# An antibody Fv at the helical face of a tetratricopeptide repeat protein

A tyrosine near the end of a helix marked this site on a tetratricopeptide repeat protein from Lysinibacillus. Both chains of the starting antibody Fv leaned against it. All structures and binding effects described here were computed, and none was measured.

Target: MLKNLEQLILSGNFKDAEALYHKIDFQQFHDQLISIAYDNSNILYYTFLHYLLIKEESVELHNLAFSLFVNALTPIEGAYHCALFHAERLVALTNEQDPETLEHLLFLSEVPDKLVSNEKALETCHKILALDPGNKYAKETFKKLAKKK

Starting Fv: VH: EVQLLESGGGLVQPGGSLRLSCAASGFPFRGLFMSWVRQAPGKGLEWVSSILDFGGLTYYADSVKGRFTISRDNSKNTLYLQMNSLRAEDTAVYYCARPDDSSSGGGRLNLVWGQGTTVTVSS VL: QAVLTQPASLSASPGASASLTCTLRSGINVGDYGIYWYQQKPGSPPQYLLRYHSDSWKQQGSGVPSRFSGSKDASANAGILLISGLQSEDEADYYCMINDNMQLVFGGGTKLTVL

Residues are numbered sequentially along each chain. The tyrosine, target Tyr38, met heavy-chain Phe33, Arg108 and Leu109 and light-chain Met102. Each trial mutated the incumbent, the best design so far, and only improvements were carried forward.

## The heavy-chain loops around target Tyr38

In trial 1, with heavy-chain Arg30→Asp and Arg108→Val, the Fv was predicted to bind worse. Heavy-chain Arg30, in CDR-H1, had lacked a stable partner, while Arg108, in CDR-H3, had rested on target Tyr38 and Pro75 and hydrogen-bonded to the backbone of Asn71 and Ala72. The variant could not be placed reliably, so contacts could not explain the loss.

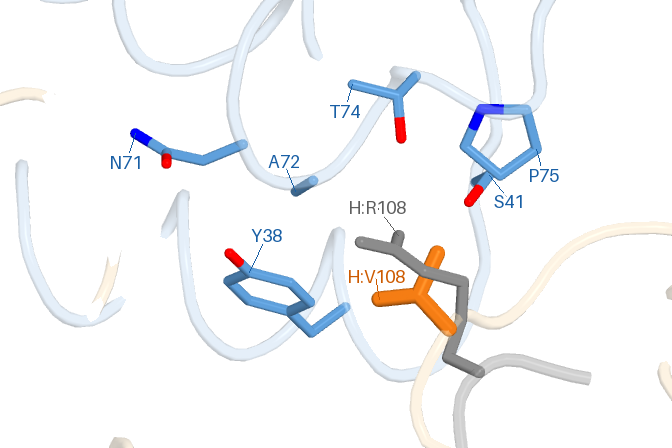
Heavy-chain Arg108→Val, with the old side chain gray, the new one orange, and target residues including Tyr38, Asn71 and Pro75 blue. The close-ups each come from a single predicted structure, whose polar contacts are dashed; only those that persist from model to model count as bonds in the text.

Trial 2 paired heavy-chain Leu32→Ile with light-chain His53→Arg, and predicted binding improved greatly. Neither original residue had held a lasting contact. The isoleucine, in CDR-H1, grazed target Tyr38, and the arginine, in CDR-L2, formed a salt bridge with target Glu6. Charge pairing plausibly helped, although neither mutation was tested alone. Both entered the incumbent.

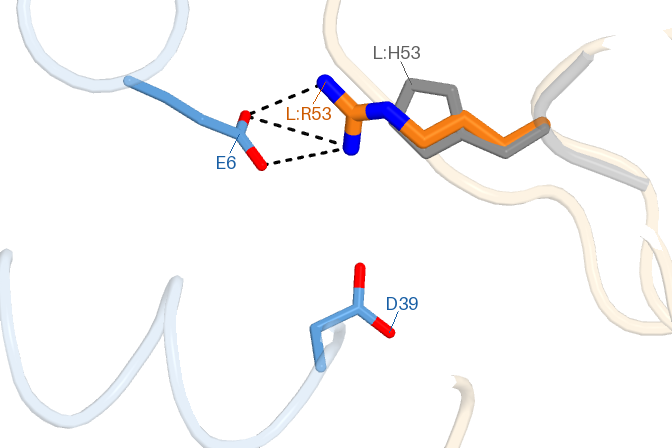
Light-chain His53→Arg near target Glu6 and Asp39, with the old binder laid onto the new pose.

## The target surface from Tyr38 to Ser41

Binding under light-chain Trp57→Asn, in trial 3, was predicted to be impaired. The CDR-L2 tryptophan had lain against target Leu10 and Asn40, whereas asparagine offered a hydrogen bond to Asn40. That bond probably could not replace a broad ring, and heavy-chain bonds to target Asn71 disappeared as well.

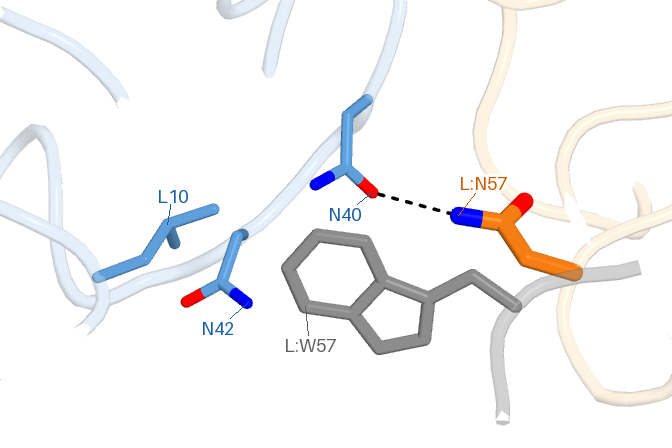
Light-chain Trp57→Asn beside target Leu10, Asn40 and Asn42.

In trial 4, heavy-chain Pro99→Tyr sent computed binding down against the incumbent. This CDR-H3 position went from brushing target Tyr38 to packing against it, but light-chain Arg51 lost its salt bridge to target Asp39, and light-chain Met102 its backbone bond to target Ser35. Accommodating the ring may have disturbed those contacts.

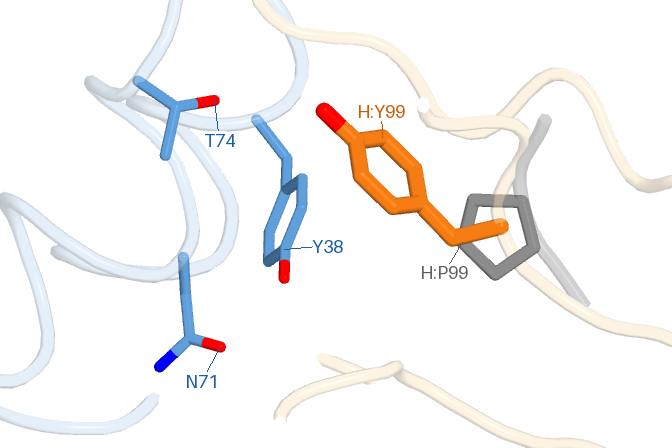
Heavy-chain Pro99→Tyr near target Tyr38, Asn71 and Thr74, with the old binder laid onto the new pose.

The prediction for trial 5, light-chain Tyr36→Arg with Asn101→Tyr, was a loss. In CDR-L1, arginine replaced a hydrogen bond to target Asp39 with a salt bridge and a bond to its backbone. In CDR-L3, tyrosine traded a backbone bond to target Ser35 for contact with Gln32. Light-chain Arg53 also gained a bridge to target Asp39 as light-chain Arg51 lost one, suggesting competition for the carboxylate, though neither mutation could be blamed alone.

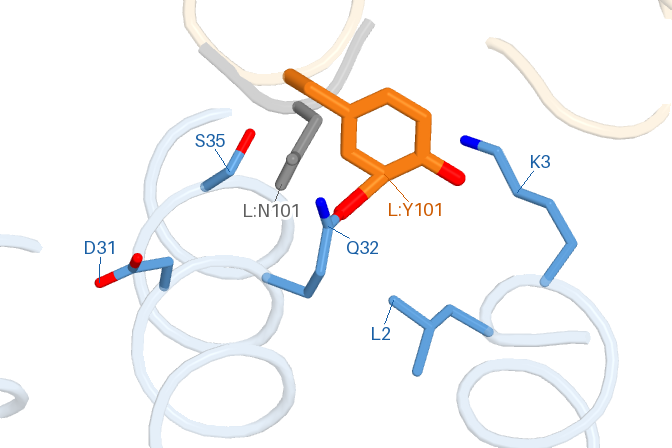
Light-chain Asn101→Tyr near target Asp31, Gln32 and Ser35.

Trial 6 made the mutation heavy-chain Gly106→Tyr, and modelled binding weakened. The CDR-H3 glycine had skimmed target Asp39 and Ser41, but tyrosine found no steady partner. Light-chain contacts with target Gln7 and Leu10 also lapsed, so the ring apparently added bulk without return.

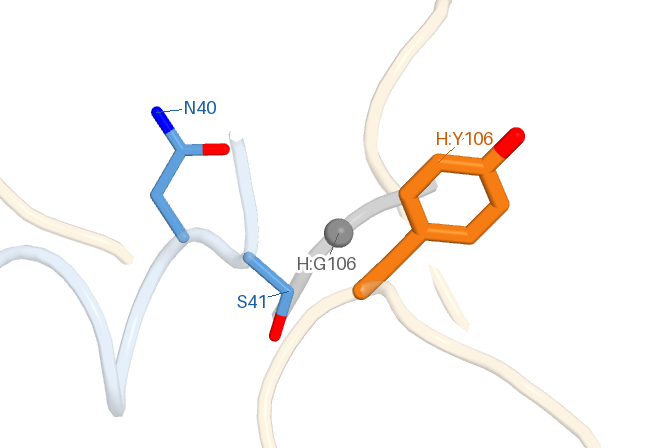
Heavy-chain Gly106→Tyr near target Asn40 and Ser41.

As for light-chain Arg51→Ser, in trial 7, the Fv was expected to bind about as well as before, and the incumbent stayed. The framework arginine's salt bridge and hydrogen bond to target Asp39 vanished. Light-chain Asn99 gained a hydrogen bond to that aspartate, perhaps compensating.

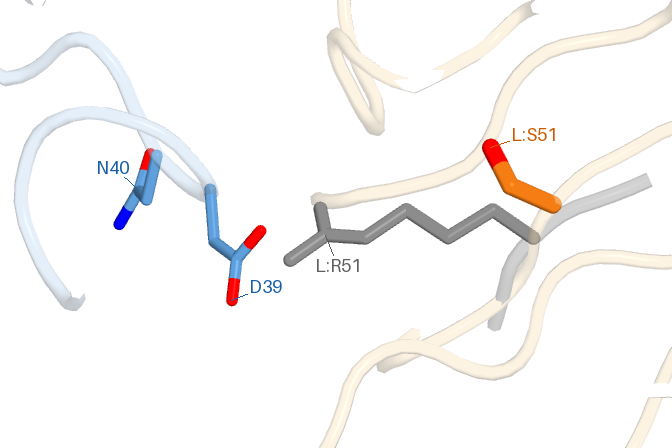
Light-chain Arg51→Ser beside target Asp39 and Asn40.

## The hydrophobic patch and its neighbouring loop

With heavy-chain Gly31→His, in trial 8, predicted binding deteriorated sharply. The CDR-H1 glycine had bonded through its backbone to target Thr74. Histidine instead pressed against target Val70 and Phe107 in a shifted pose, while CDR-H2 lost contacts with those residues and with Asn71. The added side chain seemed to displace its neighbours.

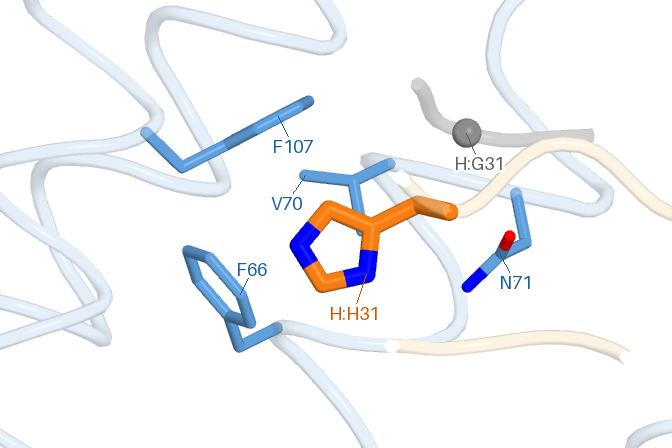
Heavy-chain Gly31→His near target Phe66, Val70, Asn71 and Phe107, with the old binder laid onto the new pose.

In trial 9, binding under heavy-chain Phe54→Asn was computed to be severely impaired. The CDR-H2 phenylalanine had nestled among target Phe66, Ser67, Val70, His104 and Phe107, with a backbone bond to Asn71. Asparagine made only glancing contacts, and was probably too small and polar for this largely hydrophobic patch.

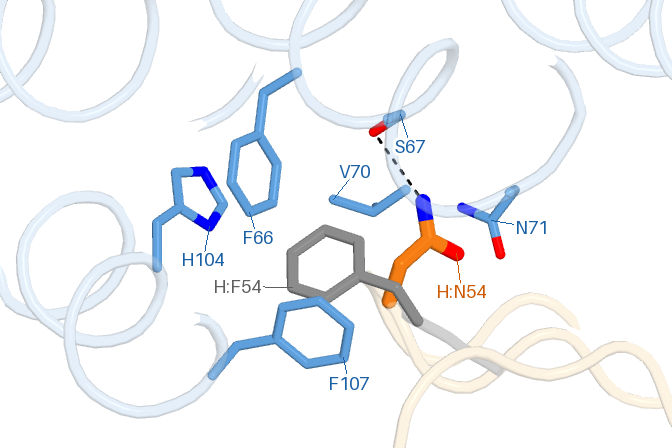
Heavy-chain Phe54→Asn among target Phe66, Val70, His104 and Phe107.

Heavy-chain Arg108→Ala, in trial 10, moved predicted binding up and was carried forward. Arginine had contacted target Tyr38 and Pro75 and hydrogen-bonded to Thr74 and the Ala72 backbone, whereas alanine scarcely reached Tyr38. The pose shifted, bringing heavy-chain Tyr59 onto target Asp31 and heavy-chain Ser75 onto target Lys136, at the cost of other contacts, including a salt bridge to target Glu110. The benefit probably lay in this reseating of the Fv.

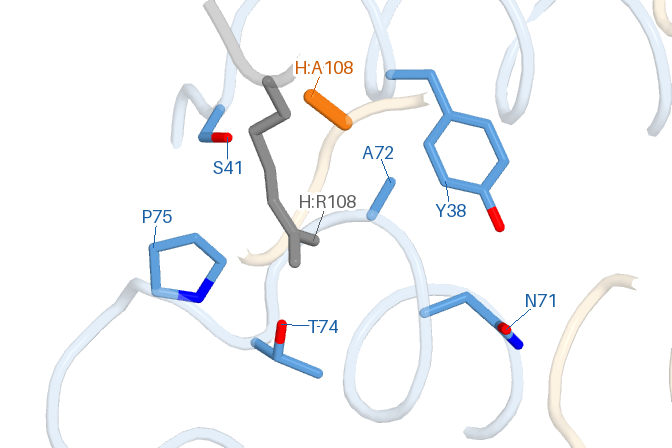
Heavy-chain Arg108→Ala near target Tyr38, Ala72, Thr74 and Pro75.

## CDR-H2 beside target His30

The prediction for heavy-chain Leu57→Tyr, in trial 11, was a gain. Leucine had touched target His30, and tyrosine kept that contact while extending to Gln27, plausibly covering more of the helix with its ring. Heavy-chain Phe54 also acquired a backbone bond to target Asn63. The mutation joined the incumbent.

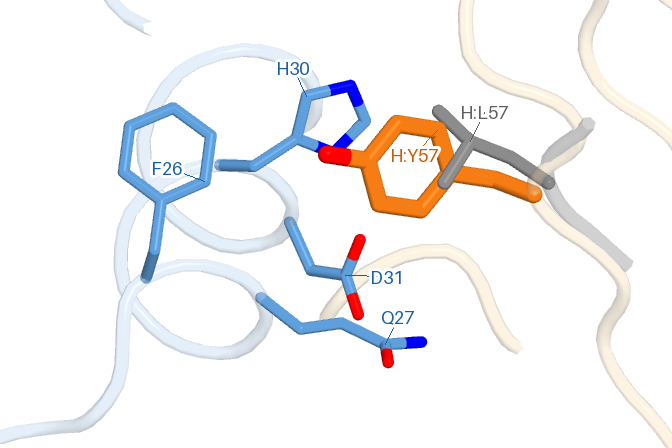
Heavy-chain Leu57→Tyr beside target Gln27 and His30.

Trial 12 made the mutation heavy-chain Gly55→Asn, and modelled binding was essentially unchanged. Where glycine had brushed target Asn63, asparagine hydrogen-bonded to Asn63 and His30 and lay against the latter. The cost of stripping water from these polar groups may have cancelled the benefit, and the mutation was not kept.

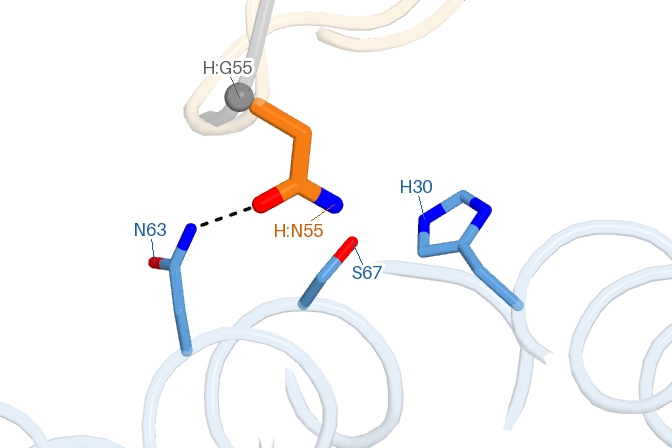
Heavy-chain Gly55→Asn near target His30, Asn63 and Ser67.

## The light chain at target Asp39

With light-chain Tyr36→Trp, in trial 13, the Fv ended up with worse predicted binding. Both rings only grazed target Tyr38 and Asp39, so local contacts did not explain the result. Elsewhere, backbone bonds to target Ser35, Asp39 and Thr74 gave way as other heavy-chain contacts formed.

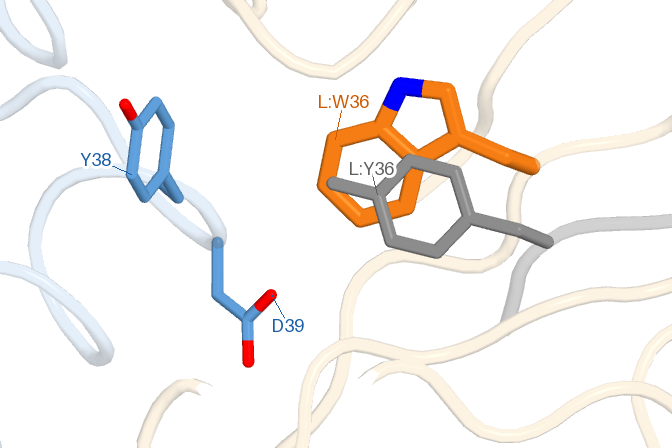
Light-chain Tyr36→Trp beside target Tyr38 and Asp39.

Trial 14 combined light-chain Trp57→Leu and Asp100→Asn, and computed binding deteriorated. Tryptophan had covered target Asp39 and Asn40, but leucine reached only Asn40. The CDR-L3 position had no stable contact in either form. The result fitted a preference for the large ring, as in trial 3, without isolating it.

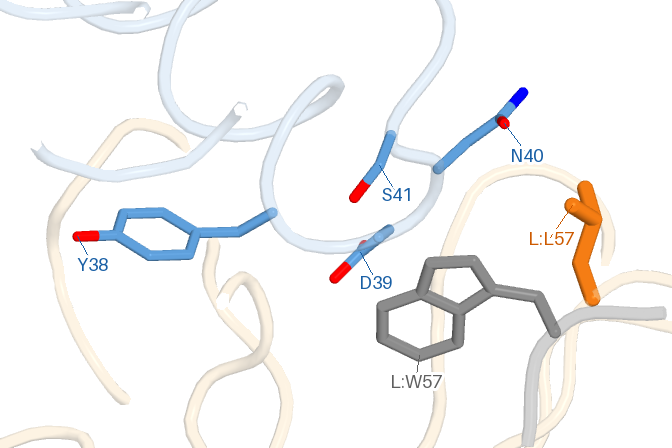
Light-chain Trp57→Leu near target Asp39 and Asn40.

## The heavy chain at target Thr74 and Asp31

Binding under heavy-chain Gly106→Leu, in trial 15, was predicted to be preserved. The glycine by now lay at the edge of target Thr74 and Pro75. Leucine settled against the proline, but heavy-chain Gly107 lost its backbone bond to the threonine. The exchange appeared even, and the incumbent stayed.

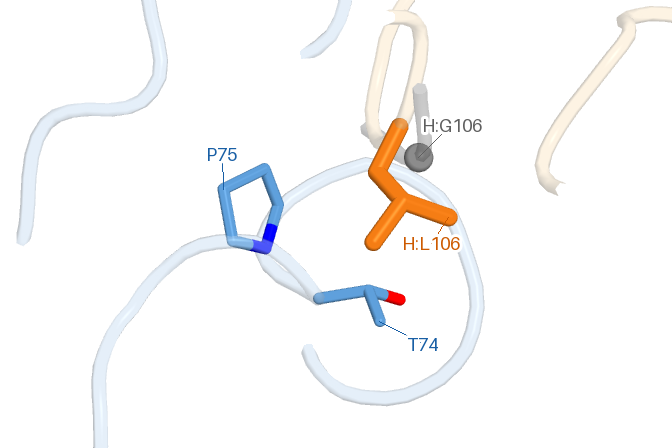
Heavy-chain Gly106→Leu beside target Thr74 and Pro75.

In trial 16, heavy-chain Tyr59→His with Gly107→Asn brought modelled binding down. In CDR-H2, histidine kept a hydrogen bond to target Asp31 but lost tyrosine's packing there. In CDR-H3, asparagine exchanged the backbone bond to target Thr74 for loose contacts nearby. Either change could have been responsible.

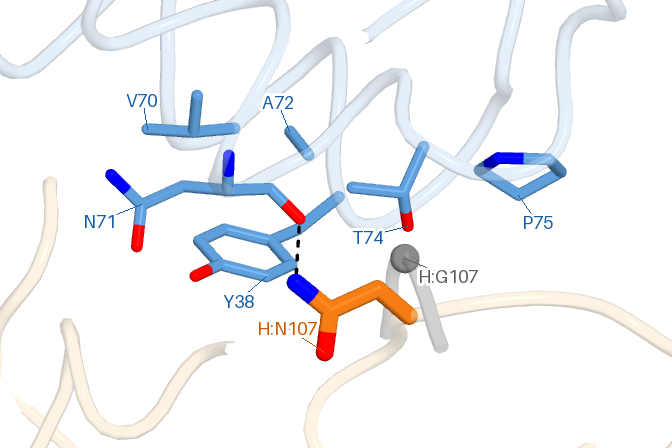
Heavy-chain Gly107→Asn near target Tyr38, Asn71, Thr74 and Pro75.

The prediction for heavy-chain Tyr59→Ser, in trial 17, was a loss. Serine retained neither the hydrogen bond nor the packing with target Asp31, and backbone bonds to target Asn63 and Ser35 lapsed elsewhere. This suggested that the position needed both tyrosine's ring and its reach, consistent with the histidine variant.

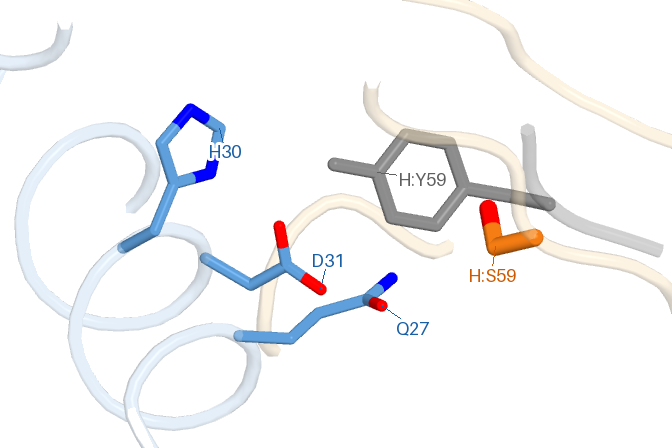
Heavy-chain Tyr59→Ser near target Gln27, His30 and Asp31.

## The whole interface

The best design was that of trial 11, carrying heavy-chain Leu32→Ile, Leu57→Tyr and Arg108→Ala and light-chain His53→Arg. It was predicted to bind far better than the starting Fv, through a confidently modelled interface.

Final Fv: VH: EVQLLESGGGLVQPGGSLRLSCAASGFPFRGIFMSWVRQAPGKGLEWVSSILDFGGYTYYADSVKGRFTISRDNSKNTLYLQMNSLRAEDTAVYYCARPDDSSSGGGALNLVWGQGTTVTVSS VL: QAVLTQPASLSASPGASASLTCTLRSGINVGDYGIYWYQQKPGSPPQYLLRYRSDSWKQQGSGVPSRFSGSKDASANAGILLISGLQSEDEADYYCMINDNMQLVFGGGTKLTVL

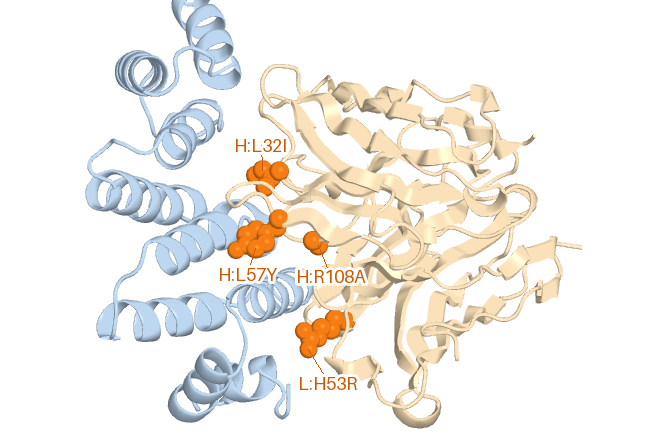
The final complex, with the target pale blue, the binder pale orange and the side chains that differ from the start as orange spheres.

The predictions favored an aromatic anchor, heavy-chain Phe54, against target Phe66, Val70, His104 and Phe107, with hydrophobic heavy-chain Ile32 sharing that patch. They also favored tyrosines at heavy-chain 57 and 59 along target Gln27, His30 and Asp31, and a broad ring at light-chain 57 over target Asp39 and Asn40. In the preferred pose, light-chain Arg53 supplied a positive charge to target Glu6, while nonpolar heavy-chain Leu109 and light-chain Met102 held target Tyr38.

Small residues were favored at heavy-chain 31 and 108, glycine and alanine respectively, and less certainly glycine at heavy-chain 107. The predictions argued against shrinking the aromatic contacts and against introducing larger rings at heavy-chain 31, 99 and 106 or light-chain 36. Extra polar bonds around target Asp39 or His30 did not reliably improve predicted binding.